Biochemist: The target is pterin-4-alpha-carbinolamine dehydratase: MSTLNQAHCEACSAGAPQVSEAELPELLRQIPDWNIEVRDSVMQLEKVFLFKNFKFALAFTNAVGEIAEAEGHHPGLLTEWGKVTVTWWSHSIKGLHRNDFIMAARTDEVAAKAEGRK

The starting nanobody, numbered sequentially like the target, is: EVQLVESGGGLVQPGGSLRLSCAASGRTFSRYDMAWFRQAPGQEREFVAGISAETDFTLYADSVRGRFTNSRDNSKNTLYLQMNSLRAEDTAVYYCAASTGGFGAAVFDPDAYDYWGQGTLVTVSS

Structural biologist: All structures and binding effects here come from predictions of the complex, not from measurements.

Biochemist: What does G104H/F108G, in the binder's CDR3, do?

Structural biologist: It gives a large predicted loss. Gly104 starts out grazing target Leu28, Trp34 and Asn35, while Phe108 rests against target Pro25 and Leu28. The mutant cannot be placed reliably on the target. Histidine may crowd the site and glycine removes a hydrophobic side chain, but their effects cannot be separated.

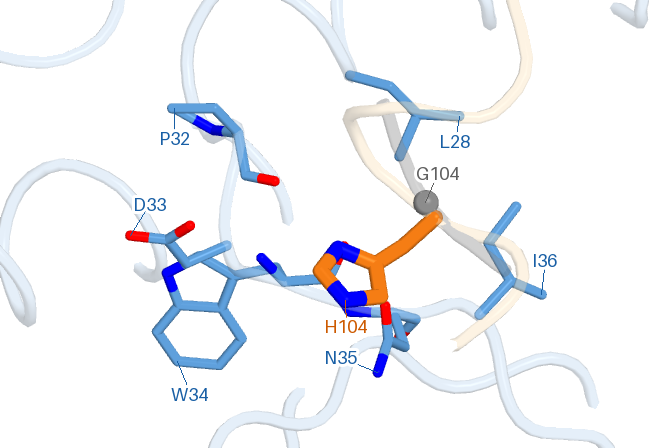
G104H overlaid on the earlier pose near target Leu28 and Pro32 to Ile36, with the old side chain gray, the new one orange and target residues blue. Here and below, any dashes link polar atoms that lie close in one sampled model; the text counts only contacts that most of the models share.

Biochemist: And F108L on its own?

Structural biologist: Predicted affinity is lower than for the starting design, which remains the current lead. Leucine keeps target Pro25 and reaches Arg29, but gives up Leu28. Binder Phe57 also loses target Ile36. The larger ring probably covers this helix better.

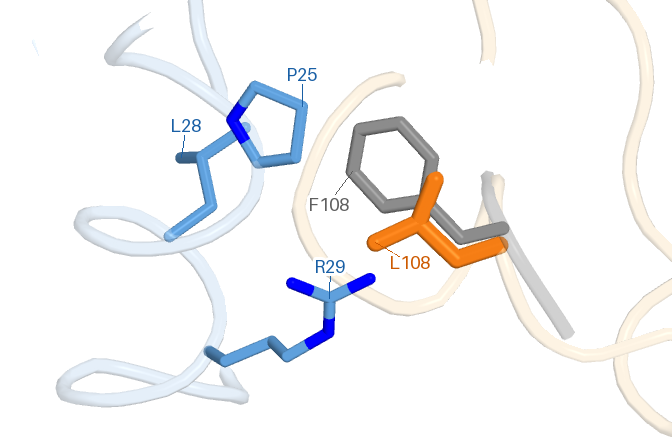
F108L beside target Pro25, Leu28 and Arg29.

Biochemist: What about F57L, in CDR2?

Structural biologist: The modelled interaction gets stronger, making this the current lead. Phenylalanine lies against target Ile36, Val38 and Met43, whereas leucine sits against Leu24 and Ile36. The backbone of binder Tyr60 gains a hydrogen bond to target Glu21, though binder Arg65 stops packing there. A smaller, branched side chain may fit this nonpolar patch more comfortably.

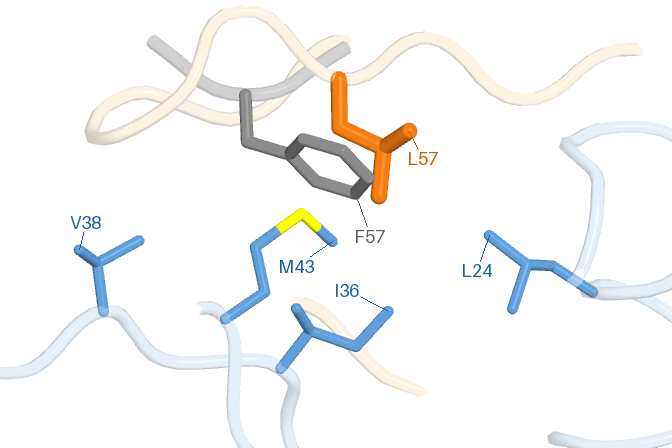
F57L with target Leu24, Ile36, Val38 and Met43.

Biochemist: How does E54K, in the same loop, fare?

Structural biologist: It brings a predicted gain and is carried forward. Glu54 puts a negative charge close to target Glu37. Lysine instead lies against that glutamate and forms a salt bridge, so repulsion plausibly becomes attraction. Binder Thr55 also picks up target Met43.

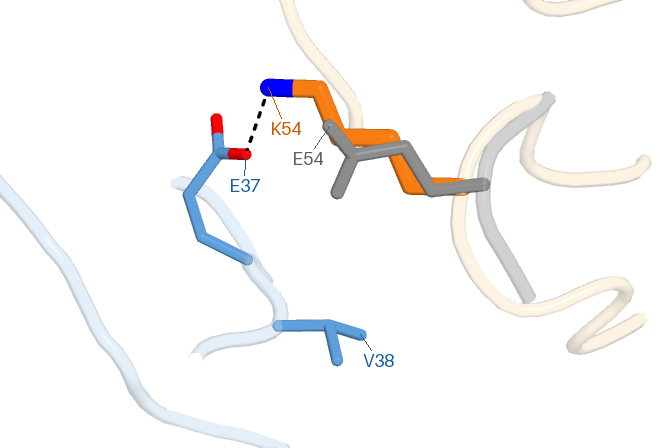
E54K near target Glu37 and Val38.

Biochemist: With Lys54 present, what does L57F do?

Structural biologist: Predicted affinity is lower, so Leu57 stays. The ring exchanges target Leu24 for Ile36, Val38 and Met43. Meanwhile binder Lys54, Thr55 and Leu59 lose their packing against target Glu37, Met43 and Leu24, respectively. Phenylalanine seems to make its own contacts at its neighbours' expense.

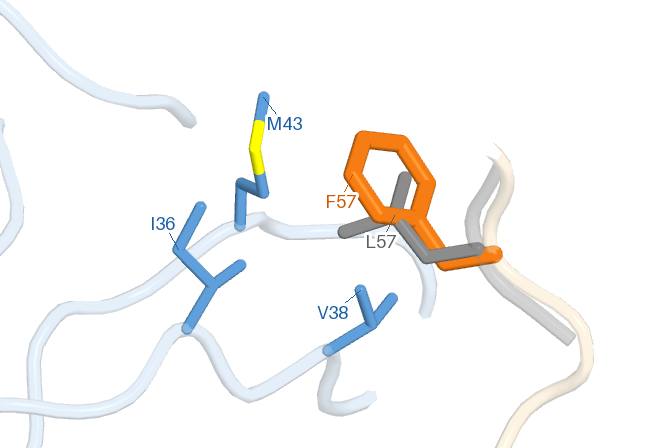
L57F by target Ile36, Val38 and Met43, with the earlier binder overlaid on the new pose.

Biochemist: What happens with S99K/A105G/A106R in CDR3?

Structural biologist: Predicted affinity is higher, and all three substitutions enter the current lead. Ala105 touches target Pro32, while its replacement, Gly105, makes a backbone-to-backbone hydrogen bond with target Trp34. Ala106 has no consistent partner, but Arg106 lies against target Pro32, bonds to it backbone to backbone, and forms a salt bridge with target Asp33. Position 99 has no stable contact before or after.

Elsewhere, the backbone of binder Gly101 bonds to target Asn35 and binder Leu59 reaches target Leu28, although some other CDR2 packing goes. Glycine may let the loop settle closer while arginine supplies a complementary charge, but no single substitution can take the credit.

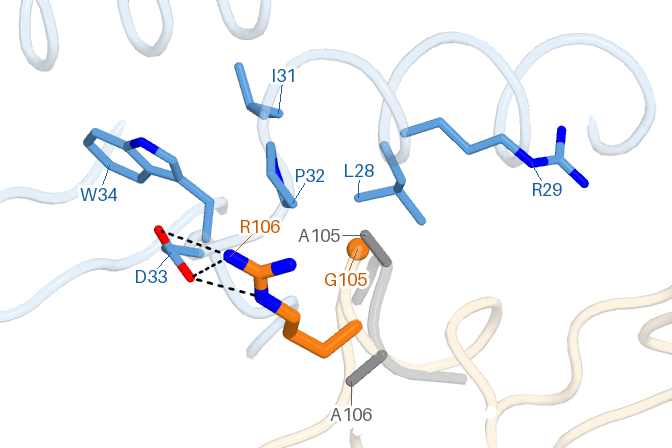
A105G/A106R alongside target Leu28, Arg29 and Ile31 to Trp34.

Biochemist: And F103I, also in CDR3?

Structural biologist: The modelled interaction gets weaker, so Phe103 is kept. Both residues make the same main-chain hydrogen bond with target Ile36, and the only contact lost is binder Arg106's packing against target Pro32. Isoleucine branches close to the backbone and might alter the loop's shape, but the contacts at 103 do not explain the result.

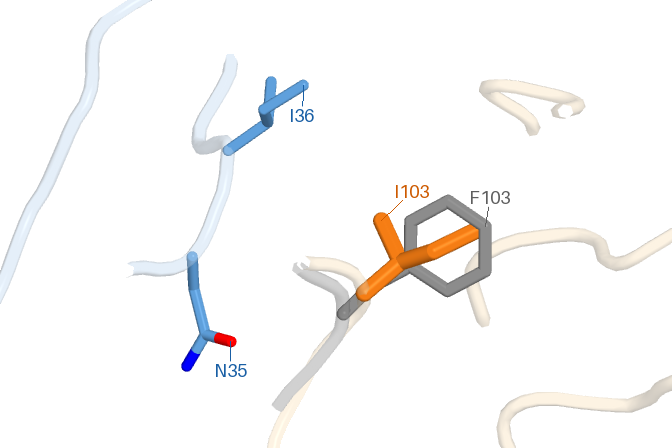
F103I next to target Asn35 and Ile36.

Biochemist: What comes of L57S?

Structural biologist: Predicted affinity is much lower. In the current lead, Leu57 lies against target Ile36 and Met43, whereas serine only brushes Val38. A small polar group probably leaves the hydrophobic patch uncovered. Taken with the phenylalanine mutants, this suggests a preference for a medium-sized nonpolar side chain.

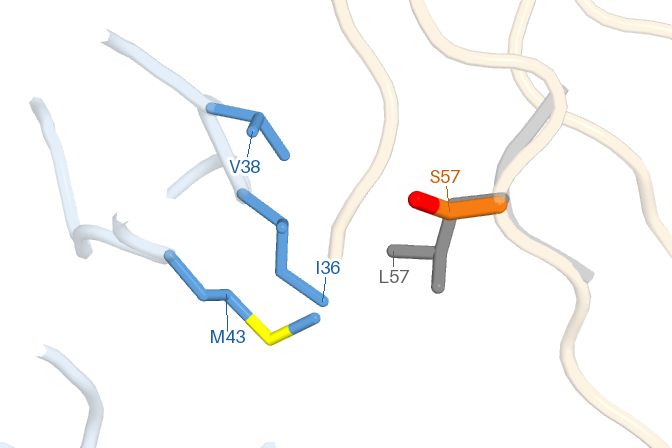
L57S with target Ile36, Val38 and Met43.

Biochemist: How about the CDR3 combination F103I/F108M/A112G?

Structural biologist: That mutant shows a large predicted loss and is set aside. Ile103 keeps the backbone bond to target Ile36. Phe108 spans target Pro25, Leu28 and Arg29, and methionine retains only Pro25 and Arg29. Neither residue at 112 engages the target consistently. F103I is already unfavourable alone, and reduced cover of Leu28 may add to that.

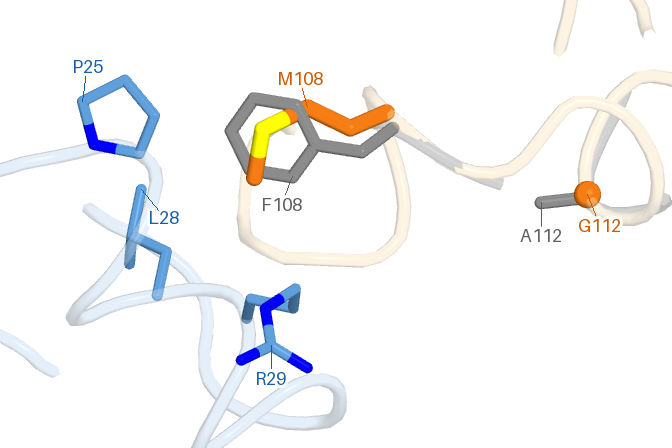
F108M/A112G, with target Pro25, Leu28 and Arg29.

Biochemist: And F103I/F108M, leaving Ala112 as it is?

Structural biologist: Again the modelled interaction is much weaker than the current lead's. The contacts at 103 and 108 match the previous mutant's, and A112G is evidently not needed for the drop. Since F103I alone costs less, methionine appears to do further harm in the Ile103 background.

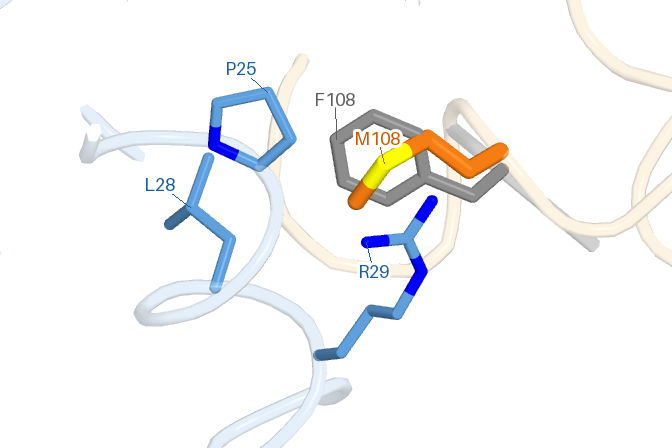
F108M against target Pro25, Leu28 and Arg29.

Biochemist: What does D33V do in the binder's CDR1?

Structural biologist: Predicted affinity is essentially unchanged, and the substitution is not adopted. Neither aspartate nor valine has a lasting contact with the target, which may explain the tolerance. The bond from binder Gly101 to target Asn35 disappears without an evident cost.

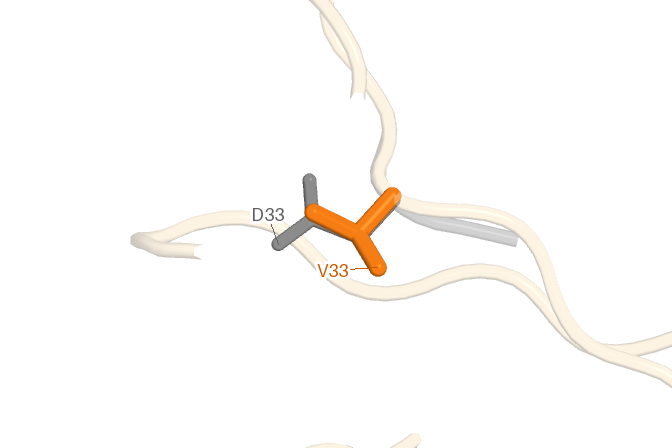
Binder substitution D33V, with no target residue near enough to draw.

Biochemist: And L59D, in CDR2?

Structural biologist: The predicted loss is large, so Leu59 stays. It normally nestles against Leu24 and Leu28 on the target helix, and with aspartate no dependable binding arrangement emerges. A carboxylate is costly to remove from water, and those leucines offer it no polar partner, which is the likely problem.

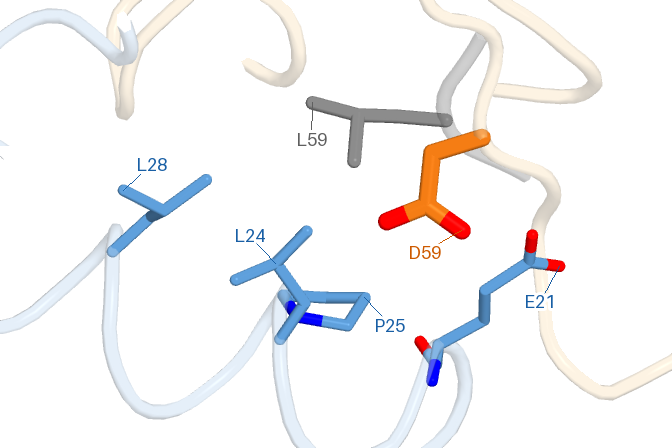
L59D near target Glu21, Leu24, Pro25 and Leu28.

Biochemist: Back in CDR3, how does G105P fare?

Structural biologist: The modelled interaction gets far weaker, and glycine is retained. Proline touches target Leu28 and Pro32 but loses glycine's backbone bond to Trp34. The bonds from binder Gly101 to target Asn35 and from binder Arg106 to target Pro32 also go, as does binder Leu59's contact with Leu28. Proline lacks an amide hydrogen and restricts the backbone, so it may disturb the pairing of the whole loop.

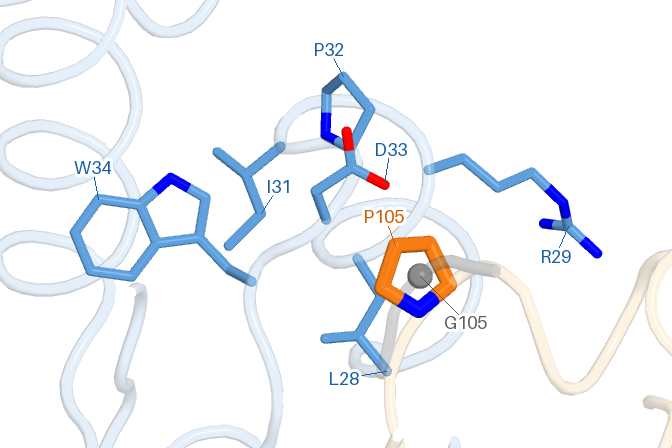
G105P beside target Leu28, Arg29 and Ile31 to Trp34.

Biochemist: What about F108M/Y113L, in the same loop?

Structural biologist: This is a predicted gain, and the pair joins the current lead. Met108 again holds target Pro25 and Arg29 without Leu28. Position 113 has no persistent target contact as tyrosine or leucine, and binder Gly105 loses its bond to target Trp34, so the contacts do not explain the improvement. Leu113 might change how the loop sits. Methionine is never tried alone and fares badly alongside Ile103, so its value seems to depend on context.

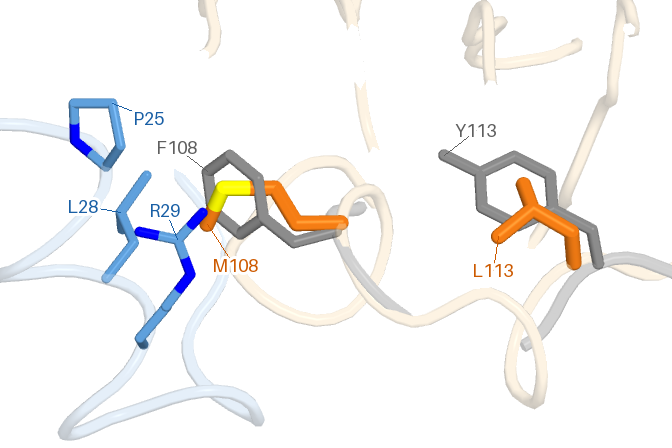
F108M/Y113L, with target Pro25, Leu28 and Arg29.

Biochemist: And T58K/G104Y, across CDR2 and CDR3?

Structural biologist: Predicted affinity is far lower, and neither substitution is kept. Thr58 has no regular partner, and Gly104 only skims target Leu28, Pro32, Trp34 and Asn35. The mutant's position on the target is too uncertain to assign contacts. Both mutants with a ring at 104 behave this way, suggesting little room there, though each carries a second substitution that could be responsible.

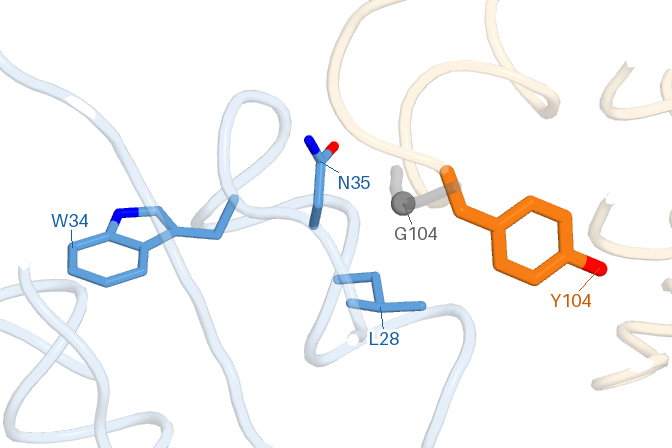
G104Y overlaid on the earlier pose, near target Leu28, Trp34 and Asn35.

Biochemist: Which design comes out best overall?

Structural biologist: The one carrying E54K/F57L/S99K/A105G/A106R/F108M/Y113L. Its predicted affinity is far higher than the starting nanobody's, and its interface is modelled with confidence. Its sequence is: EVQLVESGGGLVQPGGSLRLSCAASGRTFSRYDMAWFRQAPGQEREFVAGISAKTDLTLYADSVRGRFTNSRDNSKNTLYLQMNSLRAEDTAVYYCAAKTGGFGGRVMDPDALDYWGQGTLVTVSS

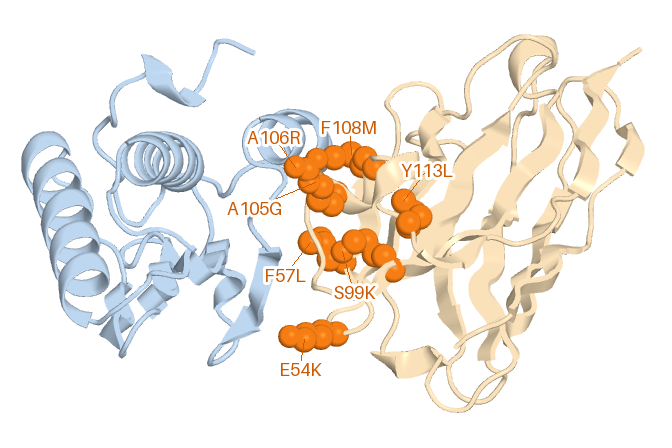
The whole final complex, with the target pale blue, the binder pale orange and side chains that differ from the start as orange spheres.

Biochemist: So what does this target want from a binder?

Structural biologist: The predictions favour nonpolar cover of its helix and neighbouring strand. Binder Leu59 meets target Leu24 and Leu28, binder Leu57 meets Ile36, and binder Thr55 adds contact with Val38. Position 108 suits a large hydrophobic residue over target Pro25 and Arg29, either phenylalanine or, together with Leu113, methionine.

They also favour positive charges facing the target's acids: Lys54 opposite Glu37 and, on the evidence of a combined mutant, Arg106 opposite Asp33. CDR3 contributes backbone hydrogen bonds from Gly101, Phe103 and Arg106 to target Asn35, Ile36 and Pro32, respectively, and glycines at 104 and 105 probably help it fit.

In the binder, the predictions argue against an acid at 54 or 59, serine or phenylalanine at 57, isoleucine at 103, proline at 105, leucine at 108 and, less certainly, a bulky ring at 104.